The target is diphthamide biosynthesis protein 3: METIYDEIEIEDFTFDPVQQIFQYPCPCGDKFAISIYDMQDGEDIAVCPSCSLMVKVIFEEEDLEEYLKEIEG

The starting binder is a nanobody (VHH): EVQLVESGGRLVRTGGSLRLSCAASGRTDSILLVGWFRQAPGKEREVVAAIFWADERPWHADFVKGRFTISRDNAKNTVYLQMNSLKPEDTAVYYCAADSKDNTHGEYDYWGQGTQVTVSS

Folding the sequences together gives this model.
């Protein structure tokens, strides 16, 4: 059973419009990451690729709209 | 810029306790995460514990679980590492590091100078 380490508000993440991902610092020195399109599909878990820690992203569906505009430009 | 200054490292006996302090100054409102790292001679630097700045959620590496505790004092912008049941293999230079909102790289972007912890038999 995998455990959610913490719950982080979406506004505390950094959004990368080129890679289309949200990132947040992981204790191990890498970053938690989640795709905005995966969030649109109902995902709310950002995973660190290096240590596999997981955090839950706290957001509302409408919060994603402004970030999607950054991608479209 | 964020500045970090470690203190509290000293010589202690096996089984002893020690508390390290990391004082943060400068743009401390940009900090997201503070971690303690250690590096023994001839070894790679390794993360020991970290604390999320906003909610003070601690994380501890498995090799220190139950022995070390990270905590934060909001009033002083200071992060602590309480180290109990110390062993000779805990001997290392301990570094405080911070990751900030402005960091787009995959590493902690601010580092202190280090404080020496020596655990004798």
């Amino acid at each position: 059973m995998e455990t959610i380490y913490d719950e982080i508000e979406i506004e505390d993440f950094t959004f990368d419009p080129v890679q289309q991902i949200f990132q947040y610092p992981c204790p191990c020195g890498d970053k938690f990451a989640i795709s905005i399109y995966d969030m649109q599909d109902g995902e709310d878990i950002a995973v660190c690729p290096s240590c596999s820690l997981m955090v839950k992203v706290i957001f509302e569906e409408e919060d994603l709209e402004e970030y999607l505009k950054e991608i479209e430009g | 810029e964020v500045q970090l200054v470690e203190s509290g490292g000293r010589l202690v006996r096996t089984g002893g306790s020690l508390r390290l302090s990391c004082a943060a100054s400068g743009r401390t409102d940009s900090i997201l995460l503070v971690g303690w790292f250690r590096q023994a001679p001839g070894k790679e630097r390794e993360v020991v514990a970290a604390i999320f700045w906003a909610d003070e959620r601690p994380w501890h590496a498995d090799f220190v679980k139950g022995r070390f505790t990270i905590s934060r004092d909001n009033a002083k912008n200071t992060v602590y590492l309480q180290m109990n049941s110390l062993k000779p293999e805990d001997t290392a230079v301990y570094y405080c590091a911070a990751d900030s909102k402005d960091n787009t790289h995959g590493e902690y972007d601010y580092w202190g100078q280090g404080t020496q912890v020596t655990v004798s038999s």

The site centres on target residues Q23 to K31, where Y24, P25, P27 and C28 offer a largely nonpolar surface beside the positive charge of K31. Target Y5, D6, T14, C51 and L53 complete it. Numbering runs sequentially along each chain and follows no antibody scheme.

All structures and binding outcomes here are computed, not measured. Each mutant is built on the best design so far, called the template, and compared with it.

## Mutant 1: T104Q+Y108T

This pair lengthens a polar side chain in CDR3 and removes an aromatic ring. The starting binder cannot be placed reliably on the target, so its contacts are unknown. Predicted engagement is reduced relative to the template. The mutant's placement is also uncertain, leaving the loss unexplained.

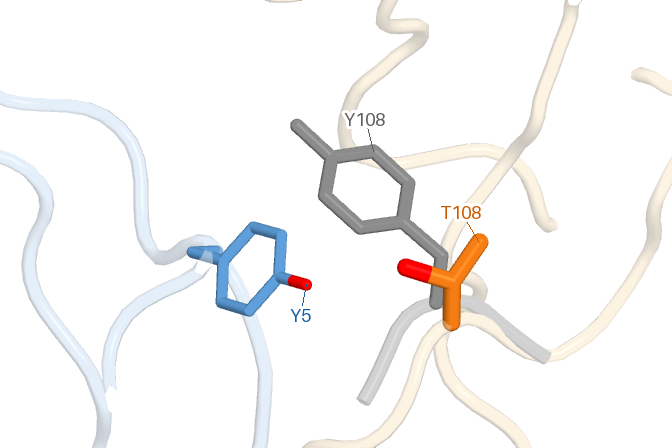
Y108T near target Y5, with the old binder overlaid on the new pose (old side chain gray, new orange, target residues blue). Dashes in these pictures mark polar contacts in a single prediction; the text follows the consensus of the predictions, so the two can differ.

## Mutant 2: F52L+R57K

In CDR2, a ring becomes a branched aliphatic chain and one positive residue replaces another. The pair leaves predicted binding about unchanged and is not kept. Both L52 and K57 rest against target Y5 and D6, and the K57 backbone hydrogen-bonds to that tyrosine, but the clearer pose brings no evident gain.

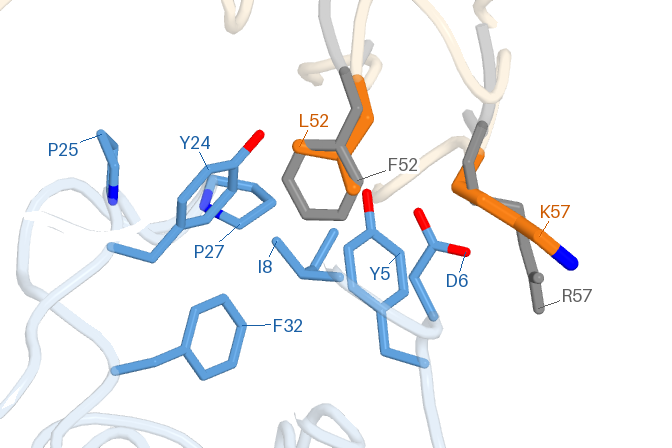
F52L+R57K with target Y5, D6, Y24 and P27.

## Mutant 3: A50I+G106P

A50I adds bulk to CDR2, while G106P stiffens the CDR3 backbone. In terms of predicted binding, this is a step backward. No dependable pose emerges to show why.

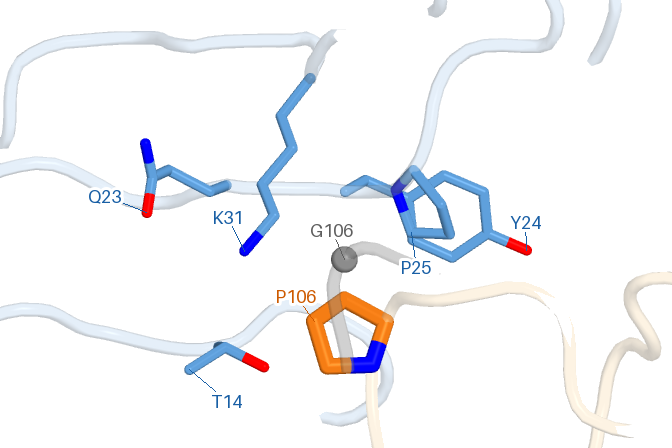
G106P near target Q23, P25 and K31, with the old binder overlaid on the new pose.

## Mutant 4: L32T+E107D

A CDR1 leucine becomes smaller and more polar, and a CDR3 acid is shortened. Against the template, the mutant is predicted to bind more weakly. Its contacts remain unresolved.

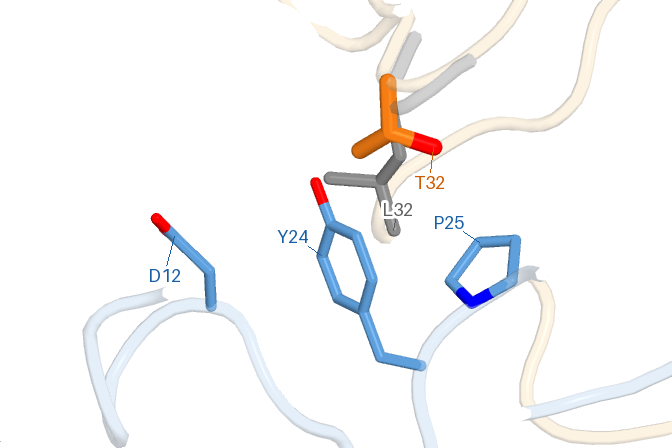
L32T with target D12, Y24 and P25.

## Mutant 5: F52L+D55E

F52L returns, now with a longer acid in the same CDR2 loop. Modelled engagement falls, with no trustworthy pose. The difference from mutant 2 points to the accompanying changes.

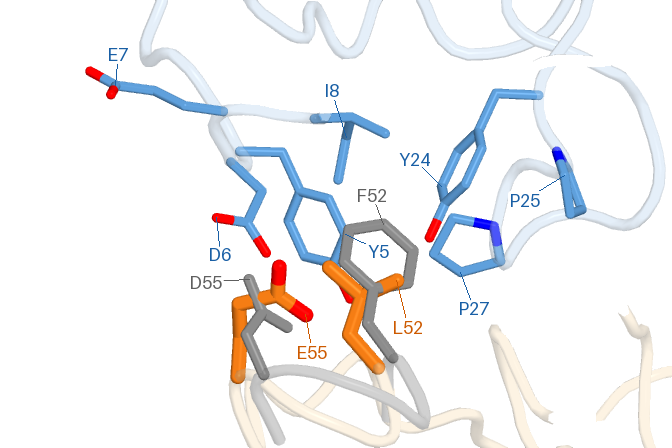
F52L+D55E with target Y5, D6 and E7.

## Mutant 6: F52V+H105Q

Valine replaces the CDR2 phenylalanine, and glutamine replaces a CDR3 histidine. The pair strengthens predicted binding and becomes the template. V52 lies against target Y5, while Q105 makes no lasting contact. Q105 could act through loop shape, but neither change is isolated.

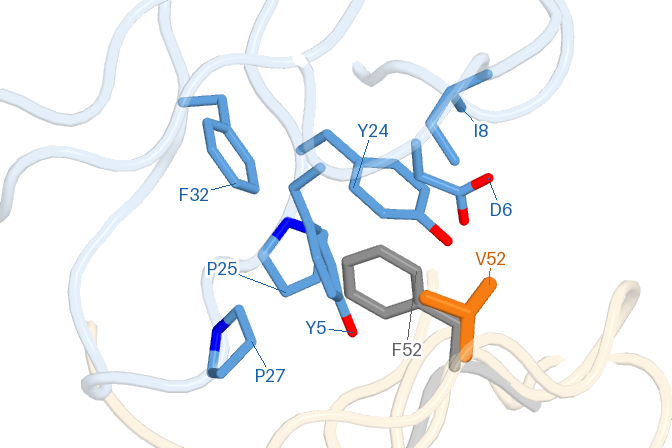
F52V with target Y5, Y24 and P27.

## Mutant 7: L33I+G106L

L33 in CDR1 touches target P25, C26 and P27, and G106 in CDR3 only grazes target G29 and K31. For predicted binding, changing them is an improvement, and both changes carry forward.

I33 keeps the proline contacts, L106 reaches target D30, and the binder's K101 backbone gains a hydrogen bond to target T14. A side chain at 106 may help seat CDR3, though I33 could contribute too.

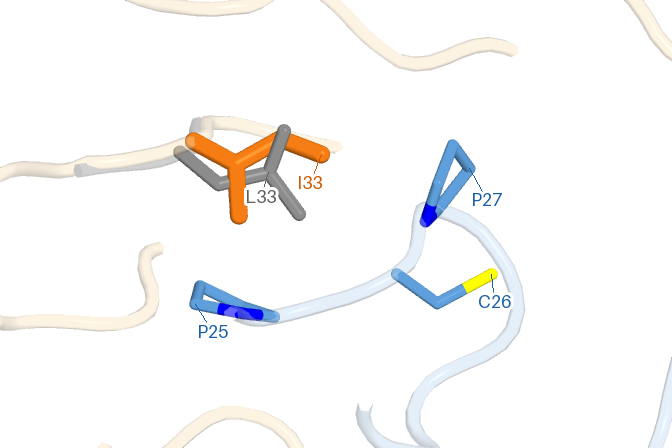
L33I with target P25, C26 and P27.

## Mutant 8: R57F+L106E

R57 in CDR2 lies along target Y5 and D6, bonding to the first through its backbone and forming a salt bridge with the second. L106 touches target D30. With both replaced, the mutant is expected to bind far more weakly than the template.

The pose becomes uncertain. Charge is a plausible cause, since target D6 loses its positive partner and an acid replaces the residue beside target D30.

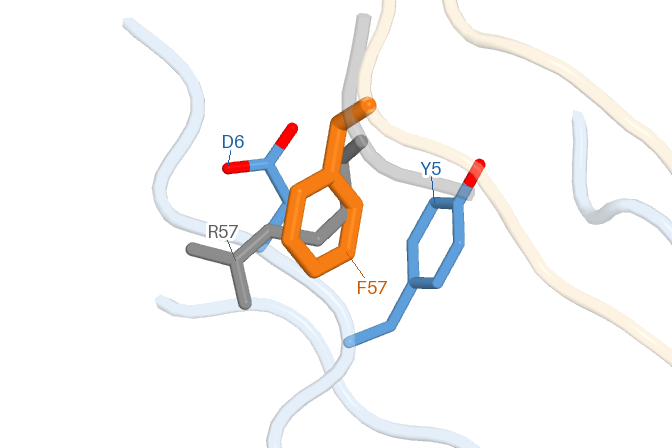
R57F with target Y5 and D6.

## Mutant 9: A50L+P58V

Both changes are in CDR2, where A50 sits against target P27 and P58 brushes target Y5. Predicted engagement drops sharply, and the binder has no reliable placement. Leucine may crowd target P27, or losing the binder's proline may loosen the loop.

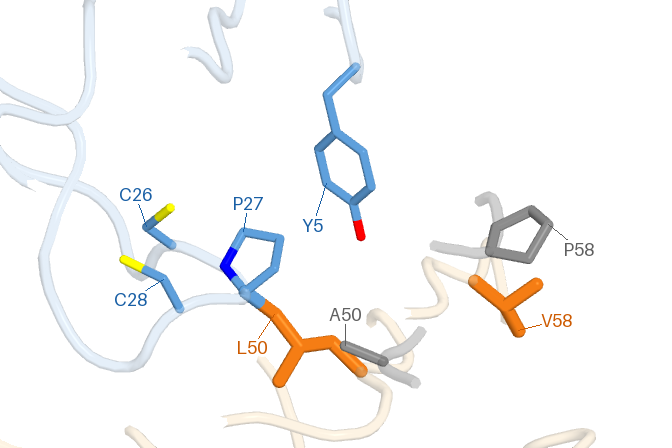
A50L+P58V with target Y5, P27 and C28.

## Mutant 10: E107R+Y108S

In CDR3, E107 shares a backbone-to-backbone hydrogen bond with target G29. Y108 covers target P27 and G29 and hydrogen-bonds to that proline's backbone. Reversing the charge and removing the ring greatly weakens predicted binding.

No clear pose remains. Serine is probably too short to do the tyrosine's work, and arginine may be unwelcome near target K31.

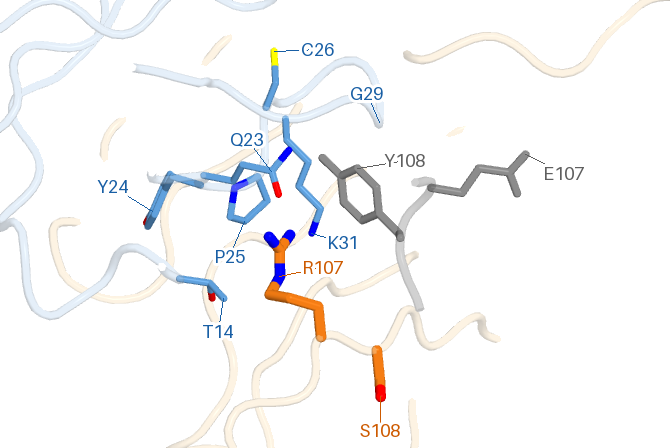
E107R+Y108S overlaid on the template's pose, with target P25, G29 and K31.

## Mutant 11: L32F+I33L

These changes enlarge L32, which touches target Y24 and P25, and reshape I33, which touches target P25 and P27. In modelled binding, this is a large step backward. The new contacts cannot be assigned, but a ring at 32 may fit poorly here.

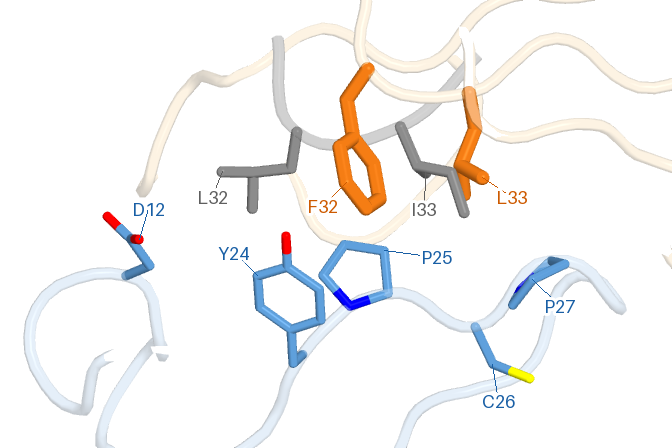
L32F+I33L with target Y24, P25 and P27.

## Mutant 12: V52F+N103D

V52, which touches target Y5, regains its ring. N103 in CDR3, whose backbone hydrogen-bonds to target K31, becomes acidic. The mutant is predicted to bind less tightly than the template. Its pose is too uncertain to implicate either change.

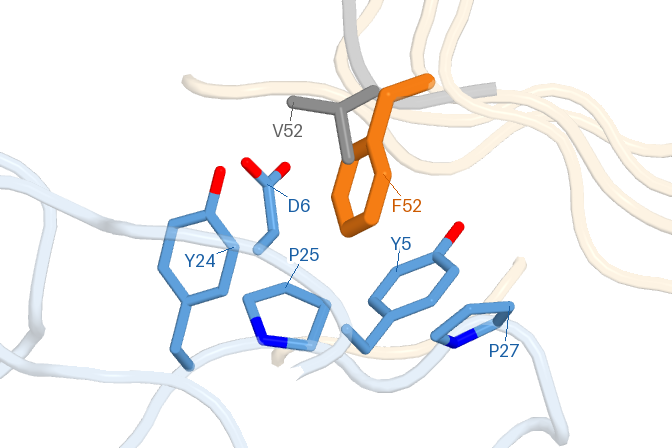
V52F with target Y5, Y24 and P27.

## Mutant 13: L32D+I33L

An acid replaces L32 beside target Y24 and P25, and I33, on the target's two prolines, again becomes leucine. Computed engagement is reduced.

D32 forms a salt bridge with target K31, and L33 retains both proline contacts. However, the binder shifts: V52 moves from target Y5 to Y24, and R57 loses its backbone bond to target Y5. Those losses may outweigh the new bridge. With I33L common to this mutant and mutant 11, aspartate at 32 appears less costly than phenylalanine.

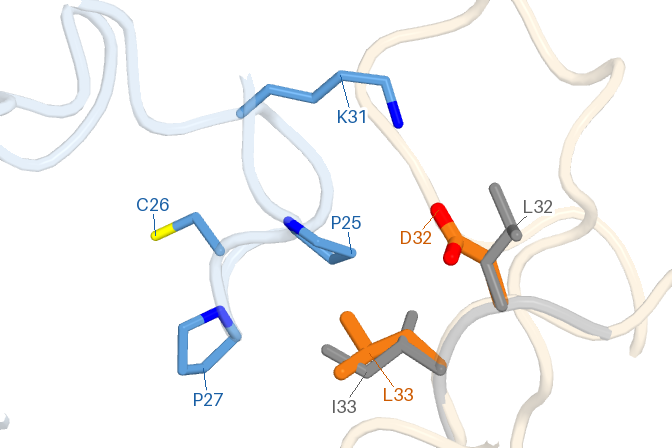
L32D+I33L near target P25, P27 and K31, with the old binder overlaid on the new pose.

## Mutant 14: V52F+D99L

V52, on target Y5, again becomes phenylalanine. Leucine replaces D99 in CDR3, which touches target P25 and forms a salt bridge with target K31. The pair greatly strengthens predicted binding and becomes the template.

In a shifted pose, F52 spans target Y5, Y24 and P27, and L99 rests on target P25. Framework V47 and CDR2 W59 reach target C28, and the P58 backbone bonds to target Y5. Besides the salt bridge, the binder gives up the contacts of L32, K101 and L106 with target Y24, T14 and D30, respectively.

Broader nonpolar packing probably repays these losses. Given mutants 6 and 12, the value of F52 seems to depend on its partners, perhaps on a pose that L99 allows.

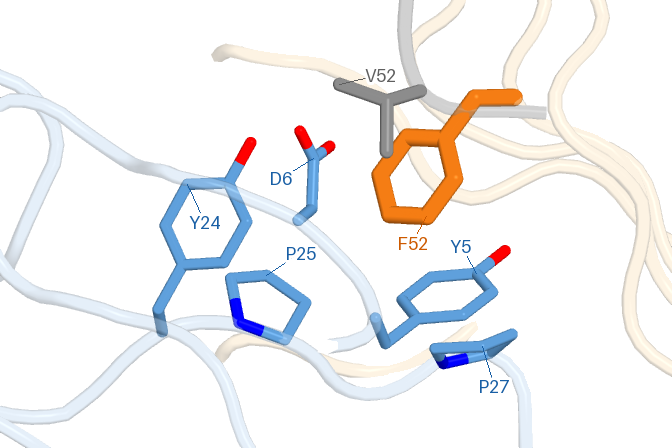
V52F with target Y5, Y24, P25 and P27.

## Mutant 15: L106D+E107W

L106 now lies across target Q23, P25 and K31, while E107 only skims that lysine. For predicted binding, replacing them is a major setback. D106 hardly reaches target K31, and W107 finds no stable contact. Lost leucine packing is the likely cost, though the changes are not separated.

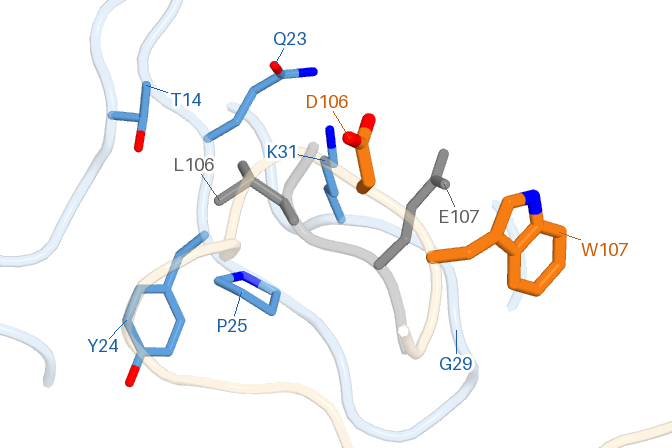
L106D+E107W with target Q23, P25 and K31.

## Mutant 16: A50L+W59M

A50 touches target P27, and W59 spreads over target Y5, P27, C28 and L53. With the first enlarged and the second slimmed, the mutant is expected to bind far more weakly.

No credible pose remains. Methionine probably cannot match the broad face of tryptophan. Crowding at 50 would also fit mutants 3 and 9, although that position never changes alone.

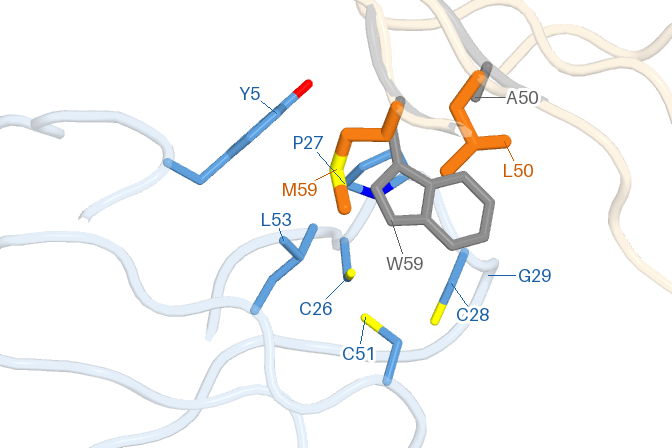
A50L+W59M overlaid on the template's pose, with target Y5, P27, C28 and L53.

## The resulting design

Mutant 14 is the best overall: EVQLVESGGRLVRTGGSLRLSCAASGRTDSILIVGWFRQAPGKEREVVAAIFWADERPWHADFVKGRFTISRDNAKNTVYLQMNSLKPEDTAVYYCAALSKDNTQLEYDYWGQGTQVTVSS

It carries L33I+D99L+H105Q+G106L, with position 52 back at its original phenylalanine. Predicted binding is far better than at the start, and the modelled interface is moderately confident.

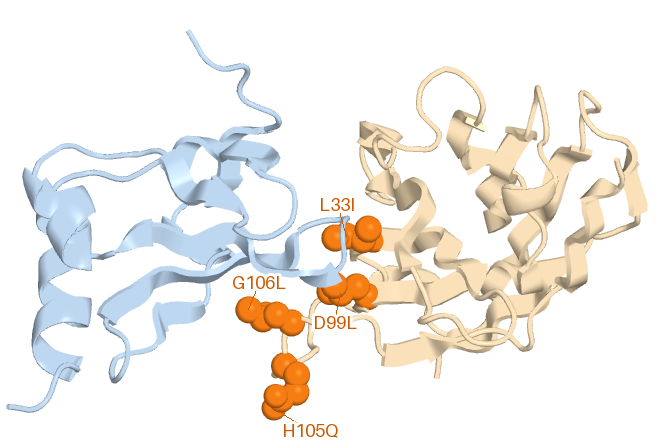
The whole complex, with the target pale blue, the binder pale orange and side chains that differ from the start as orange spheres.

## What this target wants

The predictions favor nonpolar cover over target P25 and P27, supplied by aliphatic I33, L99 and L106 and a small residue at 50. In this pose, aromatic F52 and W59 link target P27 to Y5, while V47 and W59 cover target C28. Polar contacts complete the interface: R57 pairs with target D6, the R57 and P58 backbones bond to target Y5, and Y108 bonds to the backbone of target P27.

The predictions disfavor bulk at 50, acids at 106, and loss of the positive charge at 57 or the rings at 59 and 108. A salt bridge to target K31 appears not to be worth sacrificing packing for. Because every mutant carries two changes, these preferences for single positions remain inferences.